# Fitting a nanobody to a DUF4268 domain protein

## The starting complex

The target is a DUF4268 domain-containing protein from a Dehalococcoidia bacterium, and the binder is a nanobody. The complexes are computer models, and every verdict on binding comes from a predicted interface score, not a measurement.

Target sequence: MIVDQEAQGCASVAAALEVLAEREPELRERFRLDKTARSAQTGGSAQWCIAYQLGVVTNPADTTGTIAPRVAAQLTLQHRNSEALLFAVAERRDQVEATIGHRLSWLPGGESGGKLRSIIRSWRPMEGSPEELGAWMAEEMVRLREALAPALEAAGVDAP

Starting nanobody: EVQLVESGGGLVQPGGSLRLSCAASGFTDDYYAIAWFRQAPGKEREGVSGISISEGSTYYADSVKGRFTISSDNAKNTVYLQMNSLRPEDTAVYYCARSRFGDFLSDKPRYYDYWGKGTLVTVSS

Computed backbone of the complex, before any changes:
């Protein structure tokens, strides 16, 4: 059976939001879907924002669109001082990774729509059912927020 | 303390070969990336090649693709840069550096927080 990746992505994000609603209803209420319905994030559409985001992401090594996509739970530092903010949060990288129990991707800012954007990401291959992927994203979001909170506070970054 | 020590530089004729070594010590685990940079007199330091130790992925600057090969021997915590078909424009001090962000690779020096002292490579008749 061939799974439509666009439909799988949308269904996985919907499933993630359902799991989040059950587990952390106040957190769920802070997320809004984007126009594609393949991702959701906290915060608004402001040009400069710091937001938790979950959804479908591309593999950074994929320059041709031929590598299978990933799903992620991540913090996005979209900010004029994006790299400096990432550096400040990364002062506690070892503590964050010890708390969440695995390595994270720490991606210093490239431009995204004319904005500097750094990312702290947990990801997996987009393989499996929308229910499995959705549960993983929601559960990882909760873990990521818990792991990052002390590092954000130490860096003077208001947690979204 | 993290330390990076380059070796293997020297004088070589055009068309010759050298192998640079970057001995890494003081690391607490294998989650890191190493890149080689070079700086010719009067020029800015530029990225040459890098390797993610944890992922095994690599990059090469366009000017060295096909001539240089980066590799690692994780048992010795050493990264190598095999430089073949050397040209006079490869003359520079070569530095190895460790990525500040785990296994993240970049050709930009600002993303590296530990640097060796460098080893001189001179390619001249």
């Amino acid at each position: 059976m061939i799974v439509d990746q666009e439909a799988q992505g949308c269904a996985s994000v919907a499933a993630a939001l359902e799991v989040l609603a059950e587990r952390e209803p106040e957190l769920r209420e802070r997320f809004r879907l984007d126009k594609t319905a393949r991702s959701a994030q906290t915060g608004g559409s402001a040009q400069w924002c710091i937001a938790y985001q979950l959804g479908v992401v591309t593999n950074p090594a994929d320059t041709t669109g031929t590598i299978a996509p990933r799903v992620a739970a991540q913090l996005t530092l979209q900010h004029r001082n994006s790299e400096a903010l990432l550096f400040a949060v990364a002062e506690r990288r070892d503590q964050v990774e010890a708390t969440i129990g695995h390595r994270l991707s720490w991606l210093p800012g490239g431009e995204s729509g004319g904005k500097l954007r750094s990312i702290i990401r947990s990801w997996r291959p987009m393989e499996g059912s929308p229910e499995e992927l959705g549960a993983w994203m929601a559960e990882e979001m909760v873990r990521l927020r818990e792991a990052l909170a002390p590092a954000l506070e130490a860096a003077g970054v208001d947690a979204p | 303390e993290v330390q990076l020590v380059e070796s293997g530089g020297g004088l070589v004729q055009p068309g010759g070969s050298l192998r640079l070594s970057c001995a890494a010590s003081g690391f607490t685990d294998d989650y890191y990336a190493i890149a080689w940079f070079r700086q010719a007199p009067g020029k800015e330091r530029e990225g040459v090649s890098g390797i993610s130790i944890s992922e095994g992925s690599t990059y090469y600057a366009d000017s060295v693709k096909g001539r240089f090969t980066i590799s690692s021997d994780n048992a010795k915590n050493t990264v190598y840069l095999q430089m073949n078909s050397l040209r006079p424009e490869d003359t520079a001090v070569y530095y190895c550096a460790r990525s500040r962000f785990g296994d993240f690779l970049s050709d930009k020096p600002r993303y590296y927080d530990y640097w060796g002292k460098g080893t001189l490579v001179t390619v001249s008749s």

Residues are numbered sequentially along each chain, not by an antibody scheme.

In the starting model, CDR3 does most of the work. Its Phe101 lies among the target's Leu86, Phe87, Ala90, Trp106 and Pro108, while Phe104 covers Leu107 and Pro108. Nearby, Arg110 forms a salt bridge with the target's Glu83, and Tyr111 hydrogen-bonds to that same glutamate. CDR1 holds a second patch, where Asp29 pairs with the target's Arg103 and Tyr31 rests on it. Each variant below changes the incumbent, the best design so far.

## The tip of CDR1 and the aromatic side of CDR3

The first variant carries Tyr31Phe + Phe101Val. Against the target, Tyr31Phe + Phe101Val makes for a much worse binder, by prediction, so the starting design remains the incumbent. Tyr31 used its side chain to hydrogen-bond to the backbone of the target's Leu104, which phenylalanine cannot do. Valine is also smaller than the Phe101 ring, so it probably fills the greasy pocket poorly. The model gives no trustworthy placement for either new residue.

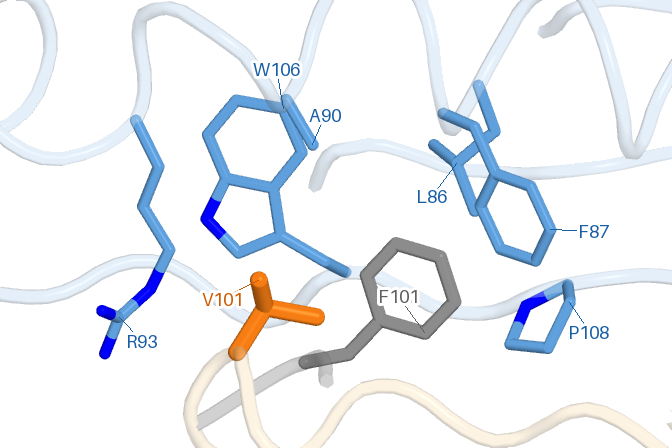
Phe101Val in close-up, with the old side chain gray, the new one orange, and the target's Leu86, Phe87, Ala90, Arg93, Trp106 and Pro108 blue. Each close-up shows one of several predicted models, with close polar atoms joined by dashes; only those that persist from model to model count as bonds in the text.

Next comes Tyr31Trp + Tyr111Phe. Computed for Tyr31Trp + Tyr111Phe: tighter binding to the target. This variant becomes the incumbent. Trp31 keeps the hydrogen bond to Leu104's backbone and the contact with Arg103, and now also packs against Leu104. Phe111 gives up the hydrogen bond to Glu83 but still lies against Glu83, Phe87 and Pro108. The broader tryptophan surface may account for the gain, though the two mutations were not separated.

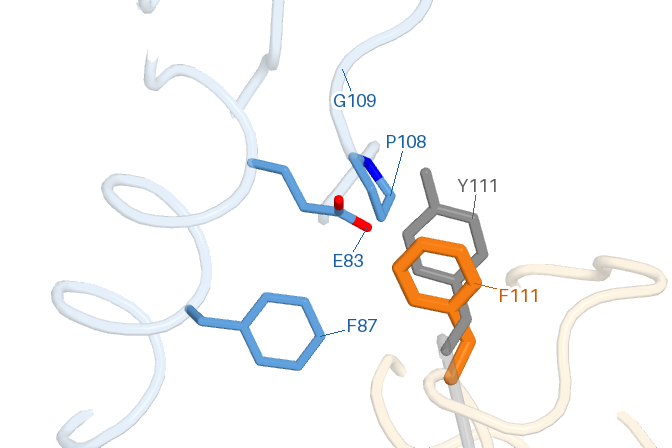
Tyr111Phe beside the target's Glu83, Phe87, Pro108 and Gly109.

From there, one variant combines Asp29Glu + Phe111Met. Here Asp29Glu + Phe111Met lowers predicted binding by a wide margin, and the incumbent stands. Asp29 had paired with the target's Arg103, and glutamate keeps the charge on a longer side chain. Methionine replaces a flat ring with a flexible chain, which may suit the Phe87 and Pro108 surface less well. Neither new contact is modelled reliably, so the cause stays open.

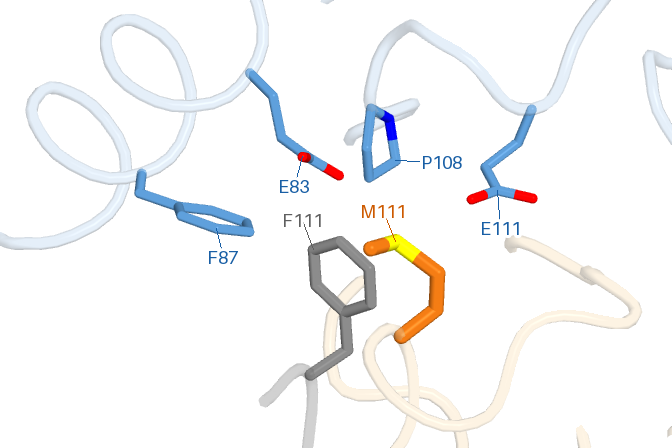
Phe111Met near the target's Glu83, Phe87, Pro108 and Glu111.

## CDR1 with the charged and glycine positions of CDR3

Thr28Lys + Arg100Pro + Phe111Tyr touches both loops. Put simply, Thr28Lys + Arg100Pro + Phe111Tyr is predicted to make this binder stick to the target far less tightly, and the incumbent is kept. Tyr111 regains the hydrogen bond to Glu83, and the binder's Asp103 gains one to the target's Ser105. On the other side, Pro100 loses Arg100's packing on Phe87, though its backbone hydrogen-bonds to Arg93, and Trp31 lets go of Leu104. Lysine at 28 brings positive charge near the target's Arg103, a likely source of repulsion.

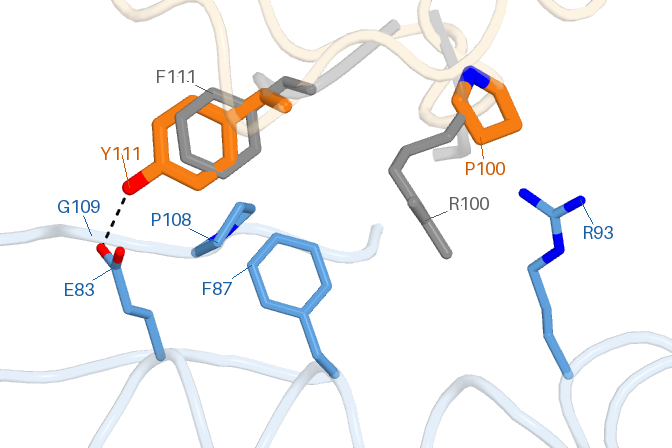
Phe111Tyr and Arg100Pro with the target's Glu83, Phe87, Arg93, Pro108 and Gly109.

Trp31Tyr + Arg110Ser + Phe111Thr follows. Versus the incumbent, the Trp31Tyr + Arg110Ser + Phe111Thr variant is probably the far weaker binder, and it is dropped. Tyr31 still packs on Arg103 and Leu104 but lacks the hydrogen bond. Serine has no charge to replace Arg110's salt bridge with Glu83, and Thr111 finds no lasting partner. The whole binder shifts: Glu55 in CDR2 trades its salt bridge with the target's Arg70 for packing on Trp123, and Phe101 leaves Ala90 and Pro108. Losing both charge and aromatic surface near Glu83 plausibly loosens this end.

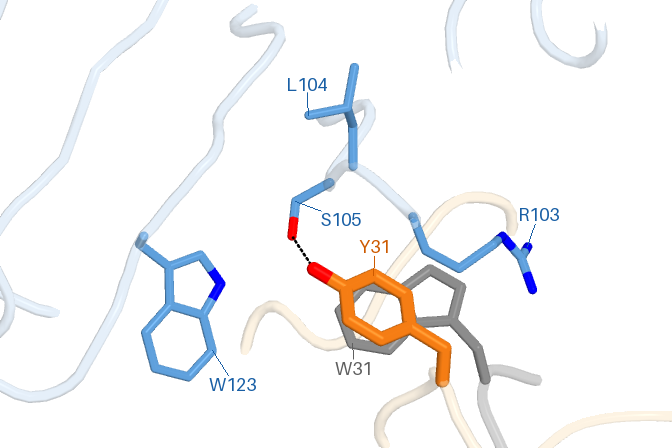
Trp31Tyr against the target's Arg103, Leu104, Ser105 and Trp123.

The next variant places leucine at three CDR3 positions: Gly102Leu + Phe104Leu + Phe111Leu. Against the target, Gly102Leu + Phe104Leu + Phe111Leu makes for a much worse binder in the prediction, leaving the incumbent in place. Phe104 had covered Leu107 and Pro108, Phe111 had covered Glu83, Phe87 and Pro108, and Gly102 had only brushed Arg93. Leucine is greasy but not aromatic, so the loss of two flat rings may matter. No dependable contacts are modelled for the replacements.

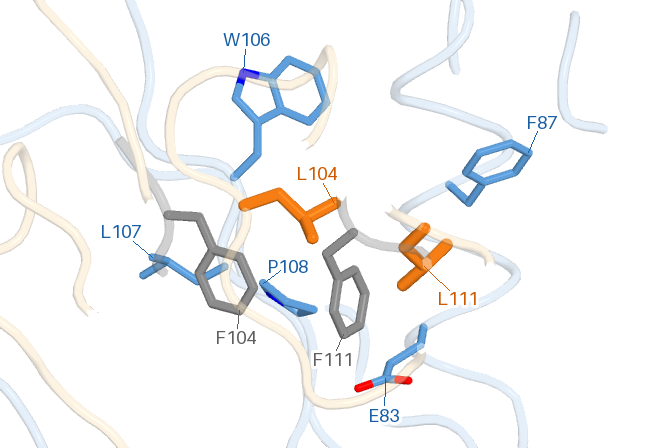
Phe111Leu and Phe104Leu near the target's Glu83, Phe87, Trp106, Leu107 and Pro108.

Thr28Ser + Trp31Leu + Gly102Pro returns to CDR1. Computed for Thr28Ser + Trp31Leu + Gly102Pro: weaker binding to the target, so the incumbent holds. Leu31 no longer packs on Arg103 and Leu104; what remains is a hydrogen bond from its backbone to Arg103. Pro102 makes only light contact with Arg93 and Arg103, and Asp103 gains a hydrogen bond to Ser105. Leucine's smaller, nonaromatic side chain is a reasonable suspect.

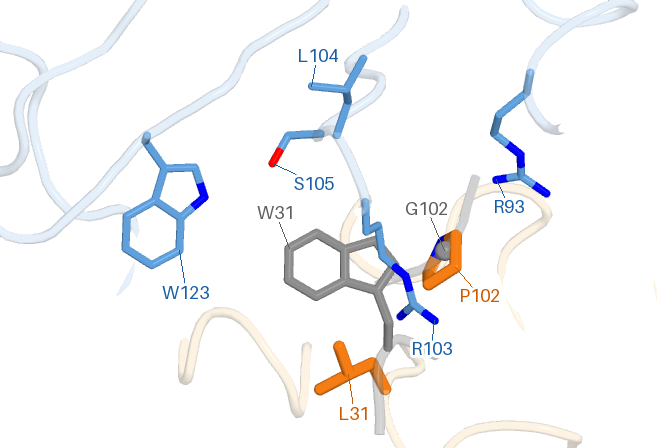
Trp31Leu and Gly102Pro beside the target's Arg93, Arg103, Leu104, Ser105 and Trp123.

## CDR2 and the middle of CDR3

Now CDR2 changes, in Glu55Asp + Thr58Ile + Phe111Tyr. Here Glu55Asp + Thr58Ile + Phe111Tyr raises predicted binding, and the variant is the new incumbent. Asp55 keeps the salt bridge with Arg70 and adds a hydrogen bond to Asn59 and packing on Trp123. Position 58, previously without a steady partner, now packs on Thr64, while its backbone hydrogen-bonds to Asp62 and Thr63. Tyr111 recovers its hydrogen bond to Glu83. Ser57 also reaches Asn59 and Asp62, and Trp31 meets Trp123, though Arg100 leaves Phe87. The wider CDR2 contact probably helps, but the mutations cannot be ranked.

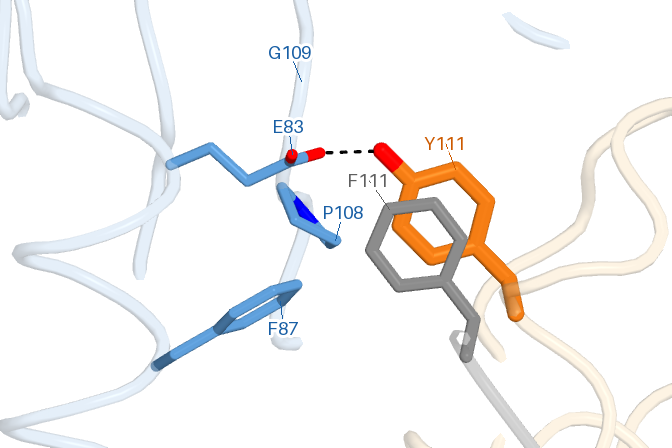
Phe111Tyr with the target's Glu83, Phe87, Pro108 and Gly109.

Ser54Tyr + Phe104Tyr + Tyr111Val builds on that design. Put simply, Ser54Tyr + Phe104Tyr + Tyr111Val is predicted to make this binder stick to the target much less tightly, and the incumbent stays. Ser54 had merely grazed Trp123, whereas Phe104 and Tyr111 were central contacts. Valine cannot supply Tyr111's ring or its hydrogen bond to Glu83, which may contribute. The new contacts cannot be read with confidence.

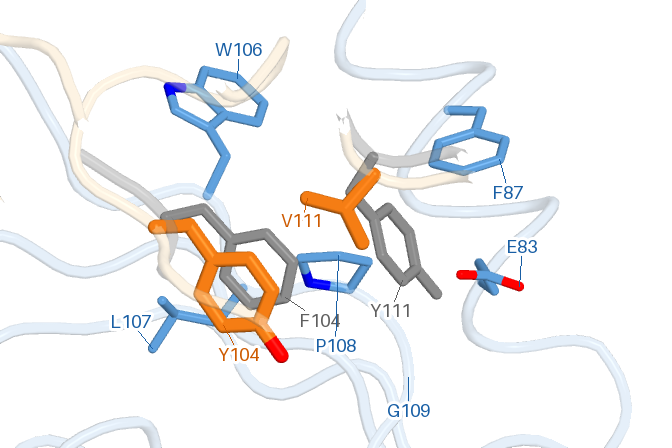
Phe104Tyr and Tyr111Val around the target's Glu83, Phe87, Trp106, Leu107, Pro108 and Gly109.

Three CDR2 positions change together in Ser54Leu + Gly56Val + Tyr59Pro. Versus the incumbent, the Ser54Leu + Gly56Val + Tyr59Pro variant is probably the much weaker binder, and it goes no further. Ser54 and Gly56 sat lightly near Trp123 and Ile67, and Tyr59 packed on Thr63. Added bulk at the first two positions, with a rigid proline at the third, may disturb the loop. The model does not settle where the new side chains go.

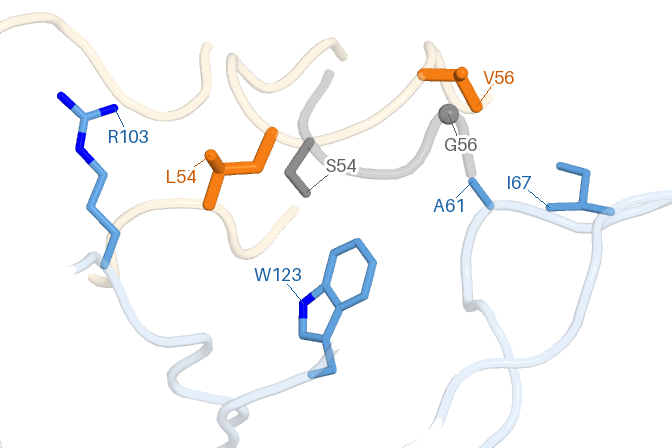
Ser54Leu and Gly56Val near the target's Ala61, Ile67, Arg103 and Trp123.

Ser57Ile + Asp103Phe swaps two polar residues for greasy ones. Against the target, Ser57Ile + Asp103Phe makes for a far worse binder, according to the prediction, so the incumbent is unchanged. Ser57 had hydrogen-bonded to Asn59 and packed on Asp62; Asp103 had hydrogen-bonded to Ser105. Neither replacement side chain can form those bonds, a likely cost even though the new arrangement is unclear.

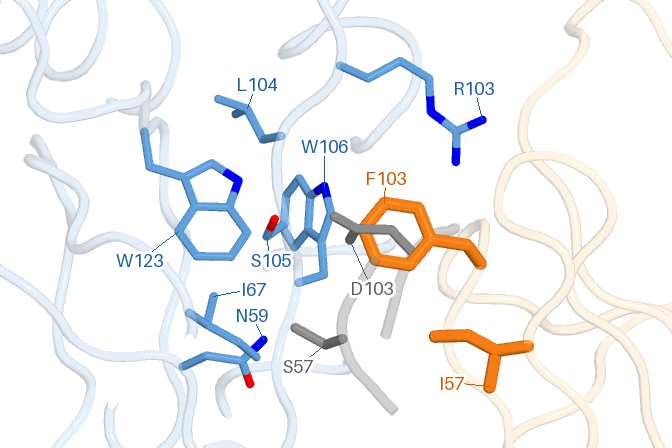
Asp103Phe and Ser57Ile with the target's Asn59, Ile67, Arg103, Leu104, Ser105, Trp106 and Trp123.

Asp55Ser + Leu105Phe tests a charged position along with a peripheral one. Computed for Asp55Ser + Leu105Phe: far weaker binding to the target, and the incumbent remains. Asp55 had engaged Arg70, Asn59 and Trp123, while Leu105 only skimmed Ala61. Serine is neutral, so it cannot keep the salt bridge with Arg70, which probably hurts. The replacements have no reliable modelled contacts.

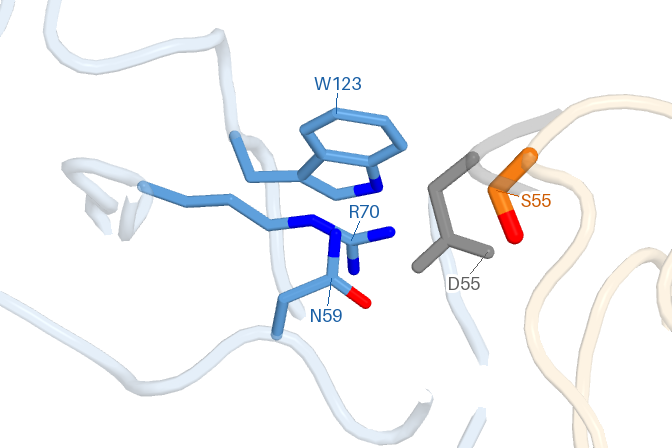
Asp55Ser by the target's Asn59, Arg70 and Trp123.

Ser54Lys + Asp103Pro comes next. Here Ser54Lys + Asp103Pro lowers predicted binding sharply, and the incumbent carries on. Neither new residue holds a stable contact with the target. The pose moves, and both Asp55 and Ser57 lose their hydrogen bonds to Asn59, with Asp55 also leaving Trp123. Proline's side chain cannot replace Asp103's hydrogen bond to Ser105, which may be part of the problem.

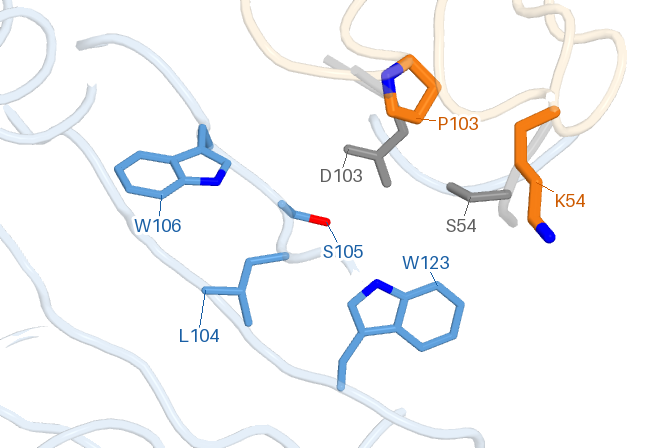
Asp103Pro and Ser54Lys near the target's Leu104, Ser105, Trp106 and Trp123.

## The three loops together

Trp31Tyr + Ile58Thr + Phe101Lys spans all three CDRs. Put simply, Trp31Tyr + Ile58Thr + Phe101Lys is predicted to make this binder stick to the target far less tightly, so the incumbent is retained. Trp31 had bridged Arg103, Leu104 and Trp123, Ile58 had lined up with Asp62, Thr63 and Thr64, and Phe101 had filled the greasy pocket. A charged lysine is a poor match for that pocket, probably a heavy penalty. No new contact is dependable.

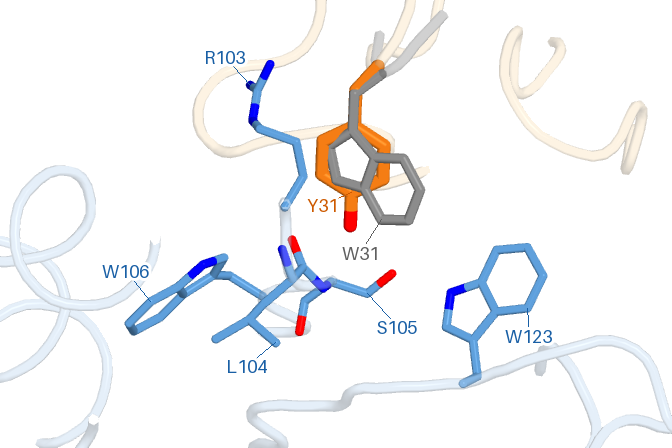
Trp31Tyr, laid onto the earlier design's pose, with the target's Arg103, Leu104, Ser105, Trp106 and Trp123.

Ser54Asn + Ile58Trp + Arg100Tyr also spans CDR2 and CDR3. Versus the incumbent, the Ser54Asn + Ile58Trp + Arg100Tyr variant is probably an equally good binder, and the incumbent is kept. Trp58 packs on Thr63 but loses Ile58's backbone hydrogen bonds and its contact with Thr64. Asp55 and Ser57 release Asn59, and Asp55 leaves Trp123. Tyr100 keeps the backbone hydrogen bond to Arg93 and adds aromatic packing on Phe87, which may offset those losses.

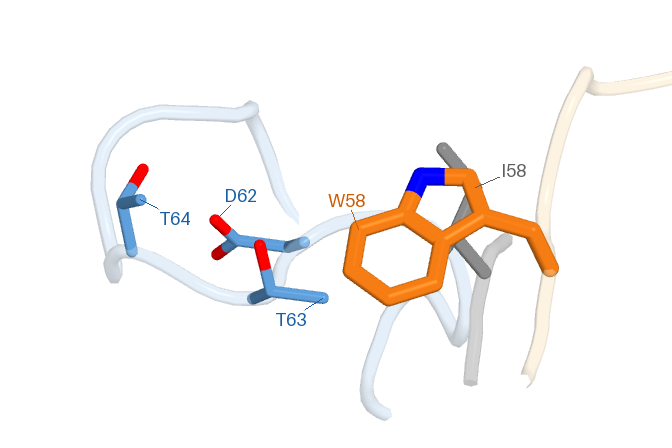
Ile58Trp against the target's Asp62, Thr63 and Thr64.

Tyr59Thr + Arg110Tyr pairs a CDR2 change with one in CDR3. Against the target, Tyr59Thr + Arg110Tyr makes for a much worse binder, as modelled, and the incumbent stays put. Tyr59 had packed on Thr63, and Arg110 had formed the salt bridge with Glu83. Tyrosine lacks arginine's positive charge, so that attraction is probably lost. The new contacts remain uncertain.

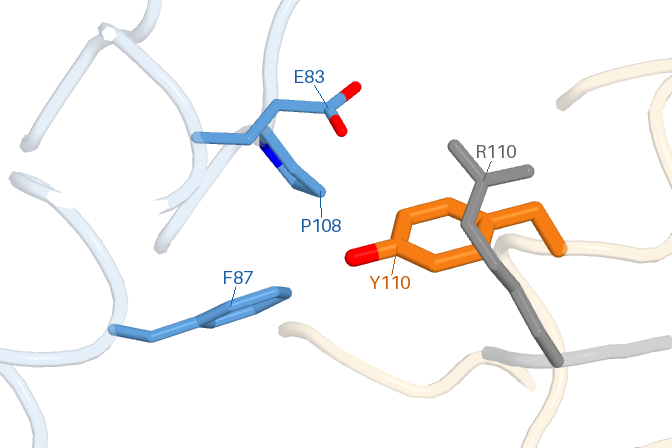
Arg110Tyr next to the target's Glu83, Phe87 and Pro108.

Asp29Asn + Asp103Asn removes two negative charges while hardly changing size. Computed for Asp29Asn + Asp103Asn: much weaker binding to the target, and the incumbent survives. Asn29 only grazes Arg103 where Asp29 made a salt bridge, and Asn103 only grazes Ser105 where Asp103 hydrogen-bonded. In CDR2, several contacts with Asn59 and Asp62 also vanish. Lost charge opposite Arg103 is the plainest explanation.

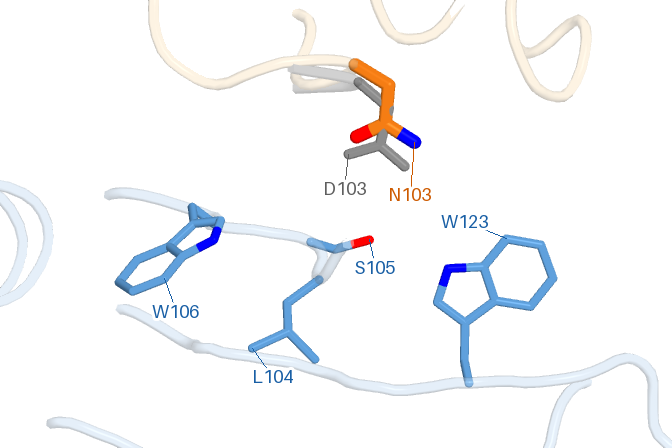
Asp103Asn with the target's Leu104, Ser105, Trp106 and Trp123.

Finally, Asp55Gln + Phe101Asp. Here Asp55Gln + Phe101Asp lowers predicted binding by a large amount, and the incumbent is not replaced. The binder shifts. Gln55 gives up Arg70 and Asn59, hydrogen-bonds to Arg121, and packs on Leu107 and Trp123. Asp101 abandons the greasy pocket for a salt bridge with Arg103. That new charge pairing apparently does not repay the lost aromatic packing.

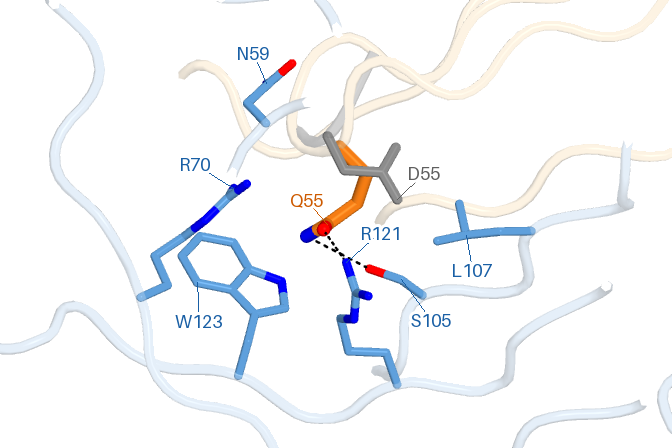
Asp55Gln, with the old binder laid onto the new pose, near the target's Asn59, Arg70, Ser105, Leu107, Arg121 and Trp123.

## The complete complex

The overall best is the Glu55Asp + Thr58Ile + Phe111Tyr variant, predicted to bind far better than the start. Since position 111 is tyrosine again, its net changes are Tyr31Trp, Glu55Asp and Thr58Ile.

Final nanobody: EVQLVESGGGLVQPGGSLRLSCAASGFTDDWYAIAWFRQAPGKEREGVSGISISDGSIYYADSVKGRFTISSDNAKNTVYLQMNSLRPEDTAVYYCARSRFGDFLSDKPRYYDYWGKGTLVTVSS

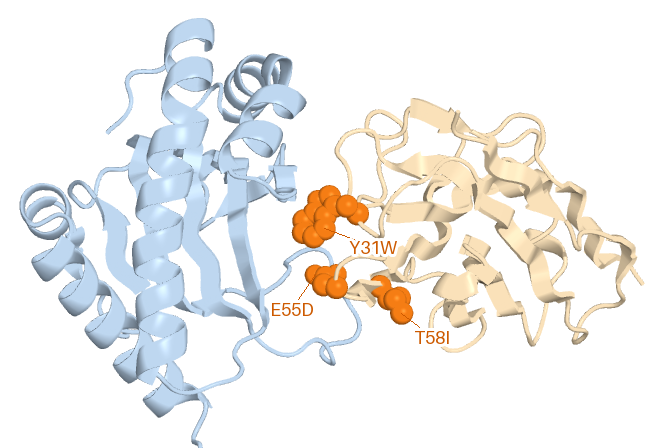
The whole final complex, target pale blue and binder pale orange, with the side chains that differ from the start as orange spheres.

## What this target wants from a binder

The predictions favor aromatic side chains in CDR3. Phe101 suits the pocket around Leu86, Phe87, Ala90, Trp106 and Pro108; valine, lysine and aspartate there all appear in much weaker variants. Phe104 is best left alone, and position 111 favors tyrosine or phenylalanine over smaller or flexible side chains. In CDR1, tryptophan at 31 looks best.

Charge should match the target. The predictions favor Asp29 opposite Arg103, Asp55 opposite Arg70 and Arg110 opposite Glu83. Ser57 and Asp103 look valuable for their hydrogen bonds to Asn59 and Ser105. Ile58 and Tyr59 fit the Asp62 to Thr64 stretch, although tryptophan at 58 is tolerated in one combination.

It seems wise to avoid bulk at Ser54 and Gly56, proline within the contact loops, and neutral replacements for the paired charges. Every variant changes several residues at once, so these are leanings, not proof about any single position.